Biochemist: The target is a DUF1320 domain-containing protein from Alphaproteobacteria: MDQTEAPFADILAFSDGLFTRDDAALADFGEAEALALLDSGEAILEAWLEAHDQVPTDKKVEGFRLLALHKQAARGNPSFNACRETCRELVYHYNLIVLEPSDVDRGQRIRLAAMVLKHLALFVGGKLEESGLGDFCCSSRPIRQTELLDPHQNV

The starting minibinder is: NSKAEKQLEEFQEYYRFLKEQFNKEIEEFKKTDDPKKRERIIKRIILLFKQMGETAEVIKKLEEKLQ

This is the structural model for those sequences.
Amino acid sequence: MDQTEAPFADILAFSDGLFTRDDAALADFGEAEALALLDSGEAILEAWLEAHDQVPTDKKVEGFRLLALHKQAARGNPSFNACRETCRELVYHYNLIVLEPSDVDRGQRIRLAAMVLKHLALFVGGKLEESGLGDFCCSSRPIRQTELLDPHQNV
Amino acid sequence: NSKAEKQLEEFQEYYRFLKEQFNKEIEEFKKTDDPKKRERIIKRIILLFKQMGETAEVIKKLEEKLQ
């Protein structure tokens, strides 16, 4: 994909940049990049809402504007219920990055938060470019995928 | 469609990236004996597996469009 024409190219570049840092470099950073991760997630949802003629809310859900923006998108017309778990995972990792700065896992949390942001950018960007990807979501989970993870999975 | 082909390549590359991260977390789980850390790693593994599944479904849809 042409990076200069792709939706959210700057956000994808930001998340890709985080993957190239080792754990030591990431363990000493966090708060500003954690905020940038949240701000980027909000910008993605703002773009969805604006593309569908809505004014993004300034409200918060559970203290996070990101979750309020997703709730707004999910209740919109057309409804965007996809990526709810992705948004909640971004908030979850943000909280861990900020609240546990001395955790030895912190670098991996930052990289996973960046991956969650990348997932959101790719899926929302894909839907904005290709309306046929619509409400594709957990209703299409492959049976093989479940067997690979845990043949007895009960989620 | 050149856009769909580029999207397919992008999601295929992303799937490979997710699989790499998934395997990395599996290896970390094997090396970790702290129960609290093991629980956190399991949650990340479950998330990665779910994201891989969602990405695989997008890949399938794009492949069907390009046939």

All structures and binding outcomes here are computed, not measured.

What does the binder substitution E54V do?

Structural biologist: Predicted affinity decreases sharply, so the starting design stays. E54, in the binder's second helix, hydrogen-bonds to target H119 and rests against F123. Valine keeps F123 and reaches C138 and S140, but it cannot make the hydrogen bond, which probably explains the loss.

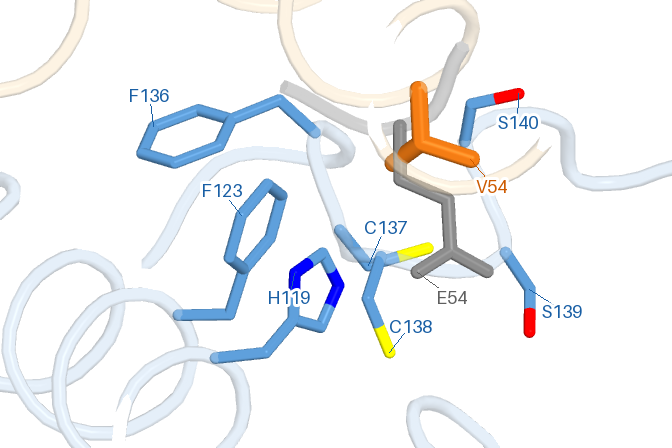
E54V near target H119, F123 and C138, with the old side chain gray, the new one orange and target residues blue. These views use one predicted model apiece and draw its polar contacts as dashes; the text goes by what most predictions agree on, which may be fewer bonds.

Biochemist: What about K43R, in the same helix?

Structural biologist: It is predicted to improve binding and becomes the best design so far. Lysine only grazes target Y92, whereas arginine's broad, flat tip lies against it and forms a hydrogen bond, a likely source of the gain. Binder K50 and E54 also pick up target S139, while binder K61 loses F136.

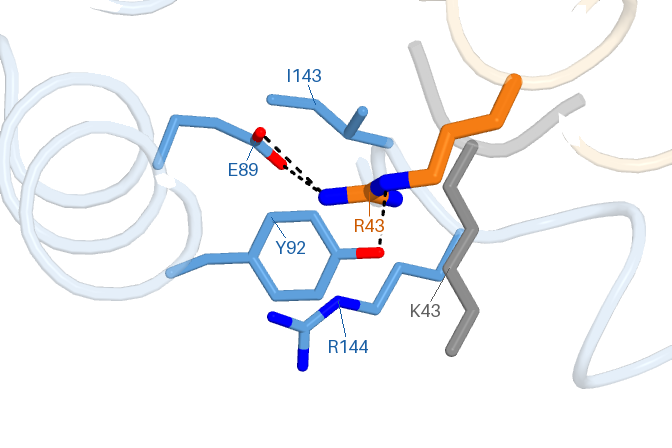
K43R beside target E89 and Y92.

Biochemist: Building on that, how does K6R/Q7R/E57Q fare?

Structural biologist: Predicted affinity is essentially unchanged, and the substitutions are dropped. In the first helix, R7 turns glancing contacts into a salt bridge with target E129 and packing against G125 and G126. R6 only brushes E129, and Q57 skims target F136 as glutamate did. The binder also loses contacts with target S139 and I143, perhaps offsetting the new bridge.

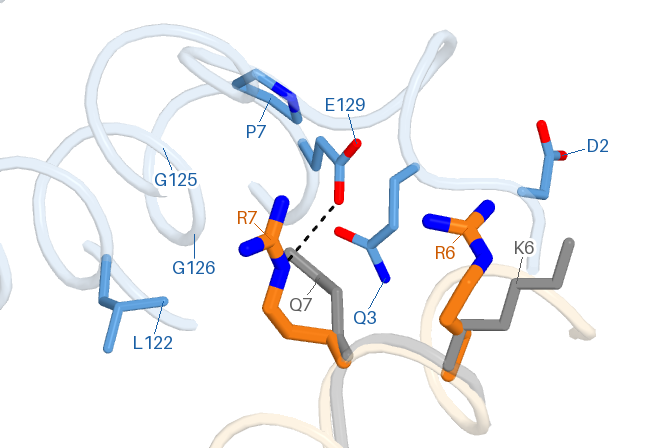
Q7R and K6R near target G125, G126 and E129.

Biochemist: What happens with L48T?

Structural biologist: Predicted affinity decreases, so leucine stays. From the second helix, L48 sits against target M115, which the shorter, more polar threonine hardly reaches. Binder E25 also loses its hydrogen bond to target Q108. In this binding arrangement, threonine seems to leave a hydrophobic patch underfilled.

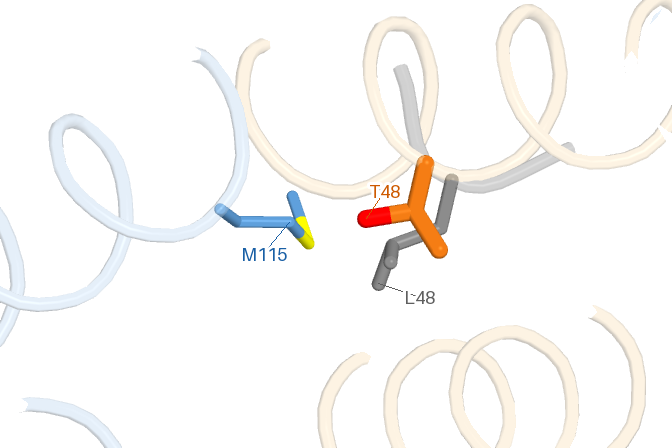
L48T next to target M115.

Biochemist: And E10Y/Y14Q/I42P together?

Structural biologist: That is predicted to impair binding severely and is discarded. No reliable complex emerges, so only the old contacts can be read. Binder E10 leans on target L122, while Y14 lies across K118, H119 and L122 and hydrogen-bonds to H119. I42 has no lasting contact, but proline could disrupt its helix. Any of these substitutions could be responsible.

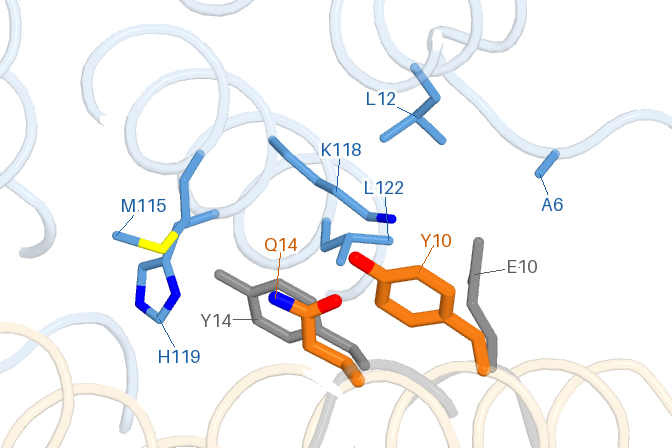
E10Y and Y14Q near target K118, H119 and L122, with the variant laid onto the earlier design's pose.

Biochemist: What does Y14I do alone?

Structural biologist: Predicted affinity again decreases steeply, with no dependable placement of the binder, so tyrosine is retained. Isoleucine is hydrophobic but has neither the ring that spreads over target K118, H119 and L122 nor a hydroxyl for hydrogen bonding. This isolates Y14 as important, without showing which feature matters more.

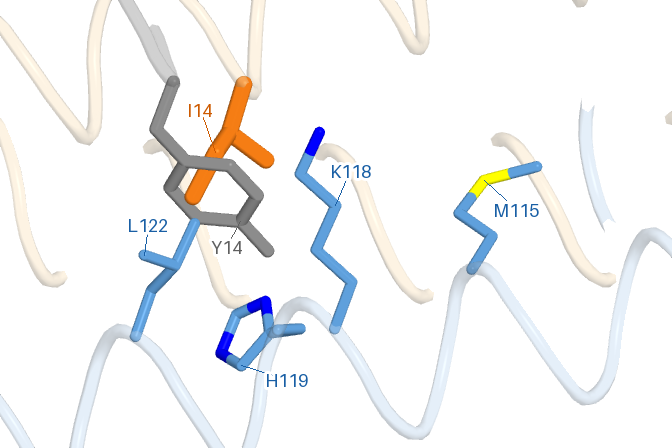
Y14I beside target M115, K118, H119 and L122.

Biochemist: How does K6R/Q51M compare with the best design so far?

Structural biologist: Predicted affinity increases, and both substitutions carry forward. Binder position 6, previously without a stable partner, now forms a salt bridge with target E129. In the second helix, M51 keeps glutamine's contact with target H119 and adds V116, a good match for a flexible nonpolar chain. Nearby, binder L18 and L48 leave target M115, and L48 settles against L112. K6R was also in an earlier neutral combination, but neither substitution is isolated, so the credit is shared.

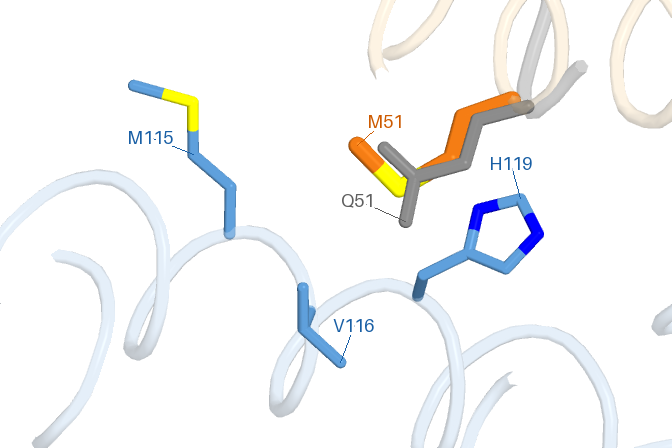
Q51M near target M115, V116 and H119.

Biochemist: What comes of adding E10F/L48M?

Structural biologist: The pair is predicted to impair binding greatly and is left out. Binder E10 and L48 rest on target L122 and L112 respectively, and the variant gives no trustworthy complex. Both variants with an aromatic residue at position 10 do this, which hints at crowding, though each has other substitutions.

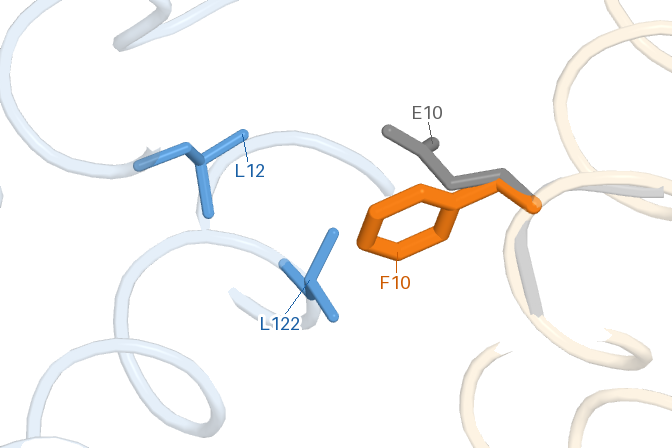
E10F near target L12 and L122, with the variant laid onto the earlier design's pose.

Biochemist: What is the effect of L47N?

Structural biologist: There is a large decrease in predicted affinity, so L47 remains. This second-helix leucine fits against target E89 and L112, while asparagine makes only faint contact with E89. Binder R40 and R44 also lose their salt bridges to target D105. A short polar side chain probably cannot supply the packing that steadies this stretch.

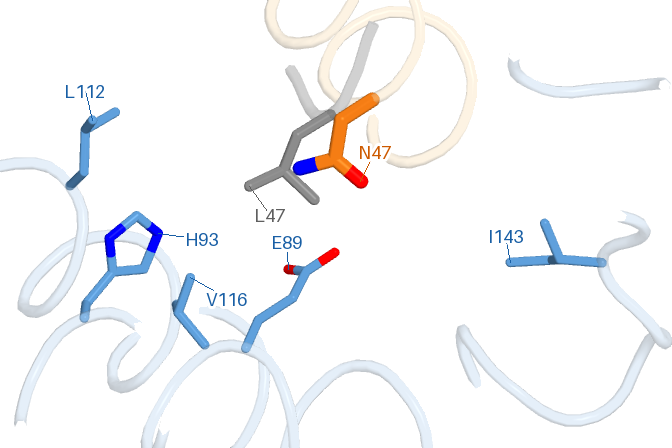
L47N among target E89, H93, L112 and V116.

Biochemist: And the step F11D/E25P/L48D?

Structural biologist: Predicted affinity holds about level, but the binder docks differently, and the variant is not adopted. Binder F11 had covered target L122 and F123. D11 instead hydrogen-bonds to Y92 and forms a salt bridge with R109, close to the like-charged E89. P25 gives up the hydrogen bond to target Q108, and D48 trades L112 for a hydrogen bond to H119. With the whole interface rearranged, this does not show that the original one tolerates these substitutions.

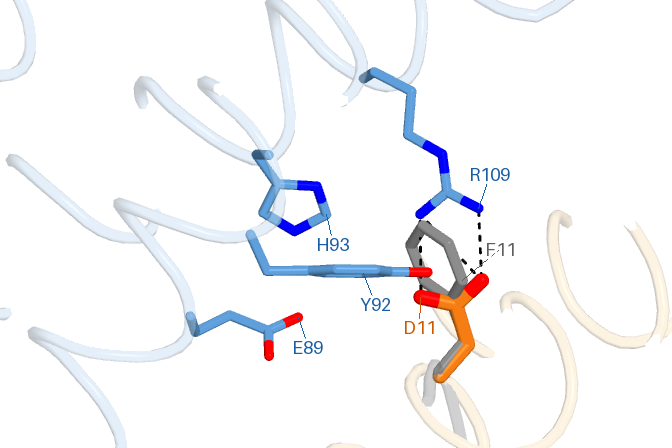
F11D near target E89, Y92 and R109, with the old binder laid onto the new pose.

Biochemist: Where does E54L/K65Y lead?

Structural biologist: Predicted affinity decreases a great deal, and neither is kept. L54 touches target H119 and F123 but loses glutamate's hydrogen bonds to H119 and the S139 backbone. Near the end of the second helix, Y65 gives up a salt bridge with target E130 and just grazes G132. The result echoes E54V, although K65Y may contribute.

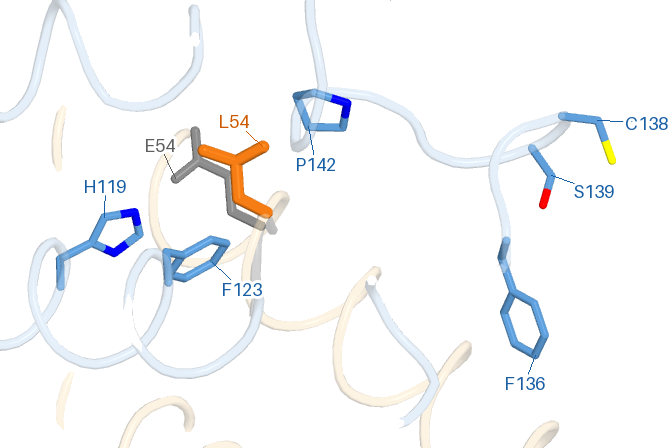
E54L near target H119, F123, C138 and S139.

Biochemist: What about L47M?

Structural biologist: It is predicted to impair binding, though less than asparagine does, so leucine stays. Methionine contacts the same target residues, E89 and L112, so its own partners do not explain the loss. Binder R44 loses its bridge to target D105 and binder L48 shifts from L112 to M115, suggesting that leucine's branched shape helps position its neighbours.

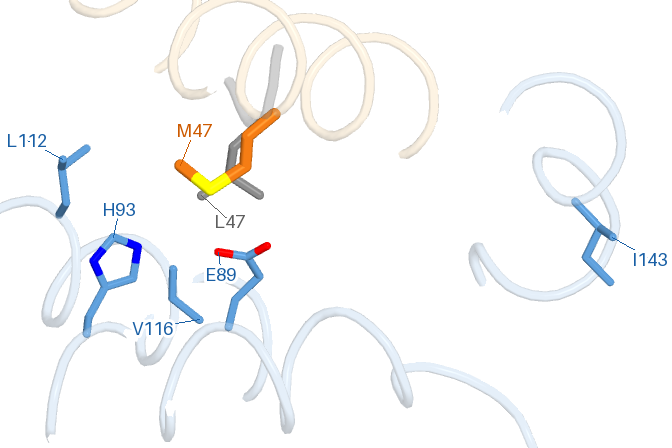
L47M among target E89, H93, L112 and V116.

Biochemist: How does R44Y/M51Q/E54N turn out?

Structural biologist: Predicted affinity decreases heavily, and the combination is set aside. Y44 keeps target L112 but loses Q108 and the D105 salt bridge. Q51 exchanges target V116 for M115, and N54 keeps F123 and C138 without its hydrogen bonds. The blame cannot be divided, but every replacement of binder E54 loses the bond to target H119 and accompanies a large predicted loss.

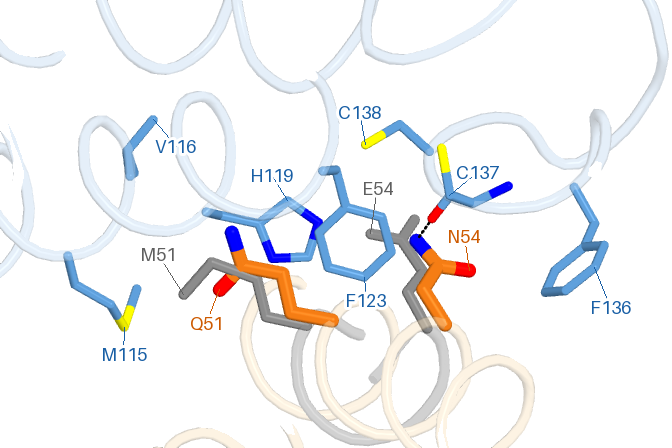
E54N and M51Q near target V116, H119, F123 and C138.

Biochemist: And R44I/K61P?

Structural biologist: Predicted affinity hardly moves, so the best design so far stands. I44 keeps target Q108 and L112 without the D105 bridge, and P61 leaves target F136 for a light touch on G132. Binder R43 gains a salt bridge to target E89, which may compensate. Arginine therefore looks dispensable at position 44.

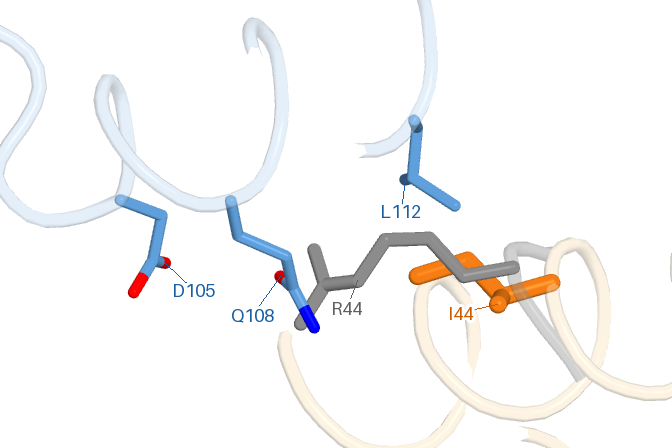
R44I beside target D105, Q108 and L112.

Biochemist: What does K3I/F17E/R44D do?

Structural biologist: Predicted affinity increases, making this the best design so far. In the first helix, I3 sits against target E129, which lysine only skimmed. E17 keeps target F19, loses M115 and forms a salt bridge with K118, despite the like-charged D16 nearby. D44 keeps L112 and switches its salt bridge from target D105 to R109. Binder R40 trades D105 for E100, and binder R43 pairs with target E89. Better charge matching is a plausible reason, but no substitution can be singled out.

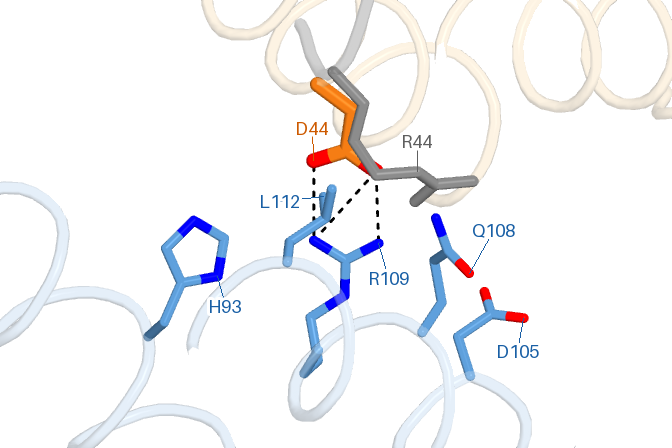
R44D near target D105, R109 and L112.

Biochemist: With those in place, what about K65R?

Structural biologist: Predicted binding is about the same, and lysine is kept. Both side chains form a salt bridge with target E130, so either positive group appears to serve.

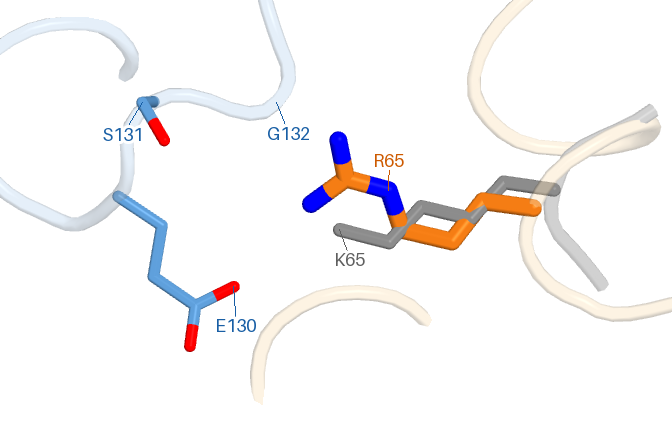
K65R beside target E130, S131 and G132.

Biochemist: And E10D/L18V, in the first helix?

Structural biologist: Predicted affinity shows no real change, and the pair is not carried forward. The shorter D10 leaves target L122 and only brushes A6, while V18 still meets target M115. Binder K65 also loses its bridge to target E130. Both substituted positions seem to tolerate these smaller side chains.

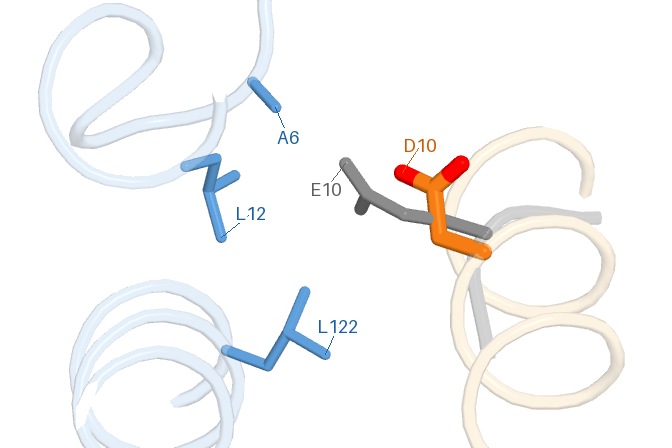
E10D near target A6, L12 and L122.

Biochemist: Which design is best overall?

Structural biologist: The one carrying K3I/K6R/F17E/K43R/R44D/Q51M. Its modelled interface is confident, and its predicted affinity is far above that of the starting design.

Its sequence is: NSIAERQLEEFQEYYRELKEQFNKEIEEFKKTDDPKKRERIIRDIILLFKMMGETAEVIKKLEEKLQ

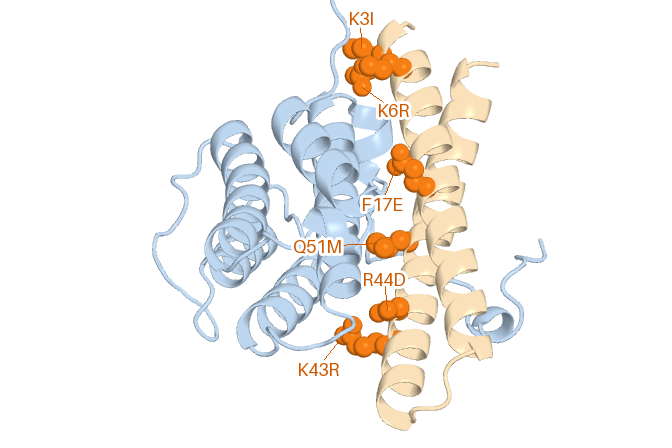
The final complex, with the target pale blue, the binder pale orange and side chains that differ from the start as orange spheres.

Biochemist: So what does this target want from a binder?

Structural biologist: The predictions favor two helices that cover the target's surface from L112 to F123 and hydrogen-bond to its H119. Binder Y14 and E54 supply those bonds, so an aromatic ring with a hydroxyl suits position 14 and a long acidic side chain suits 54. Leucines at binder 47 and 48 meet target E89 and L112, with methionine at 51 against V116 and H119. Binder F11 and V58 cover target F123, though their individual contributions are untested.

Around that core, the predictions favor complementary charges. Binder R43 pairs with target E89 and lies against Y92, and it is the only substitution predicted to improve binding on its own. Binder R6, E17 and D44 pair with target E129, K118 and R109, with support only from combined substitutions. Extra salt bridges do not always help, as the variant with Q7R shows.

The predictions argue against replacing Y14 or E54, putting asparagine or even methionine at 47, or putting threonine at 48. Aromatic residues at position 10 are also suspect, on weaker evidence.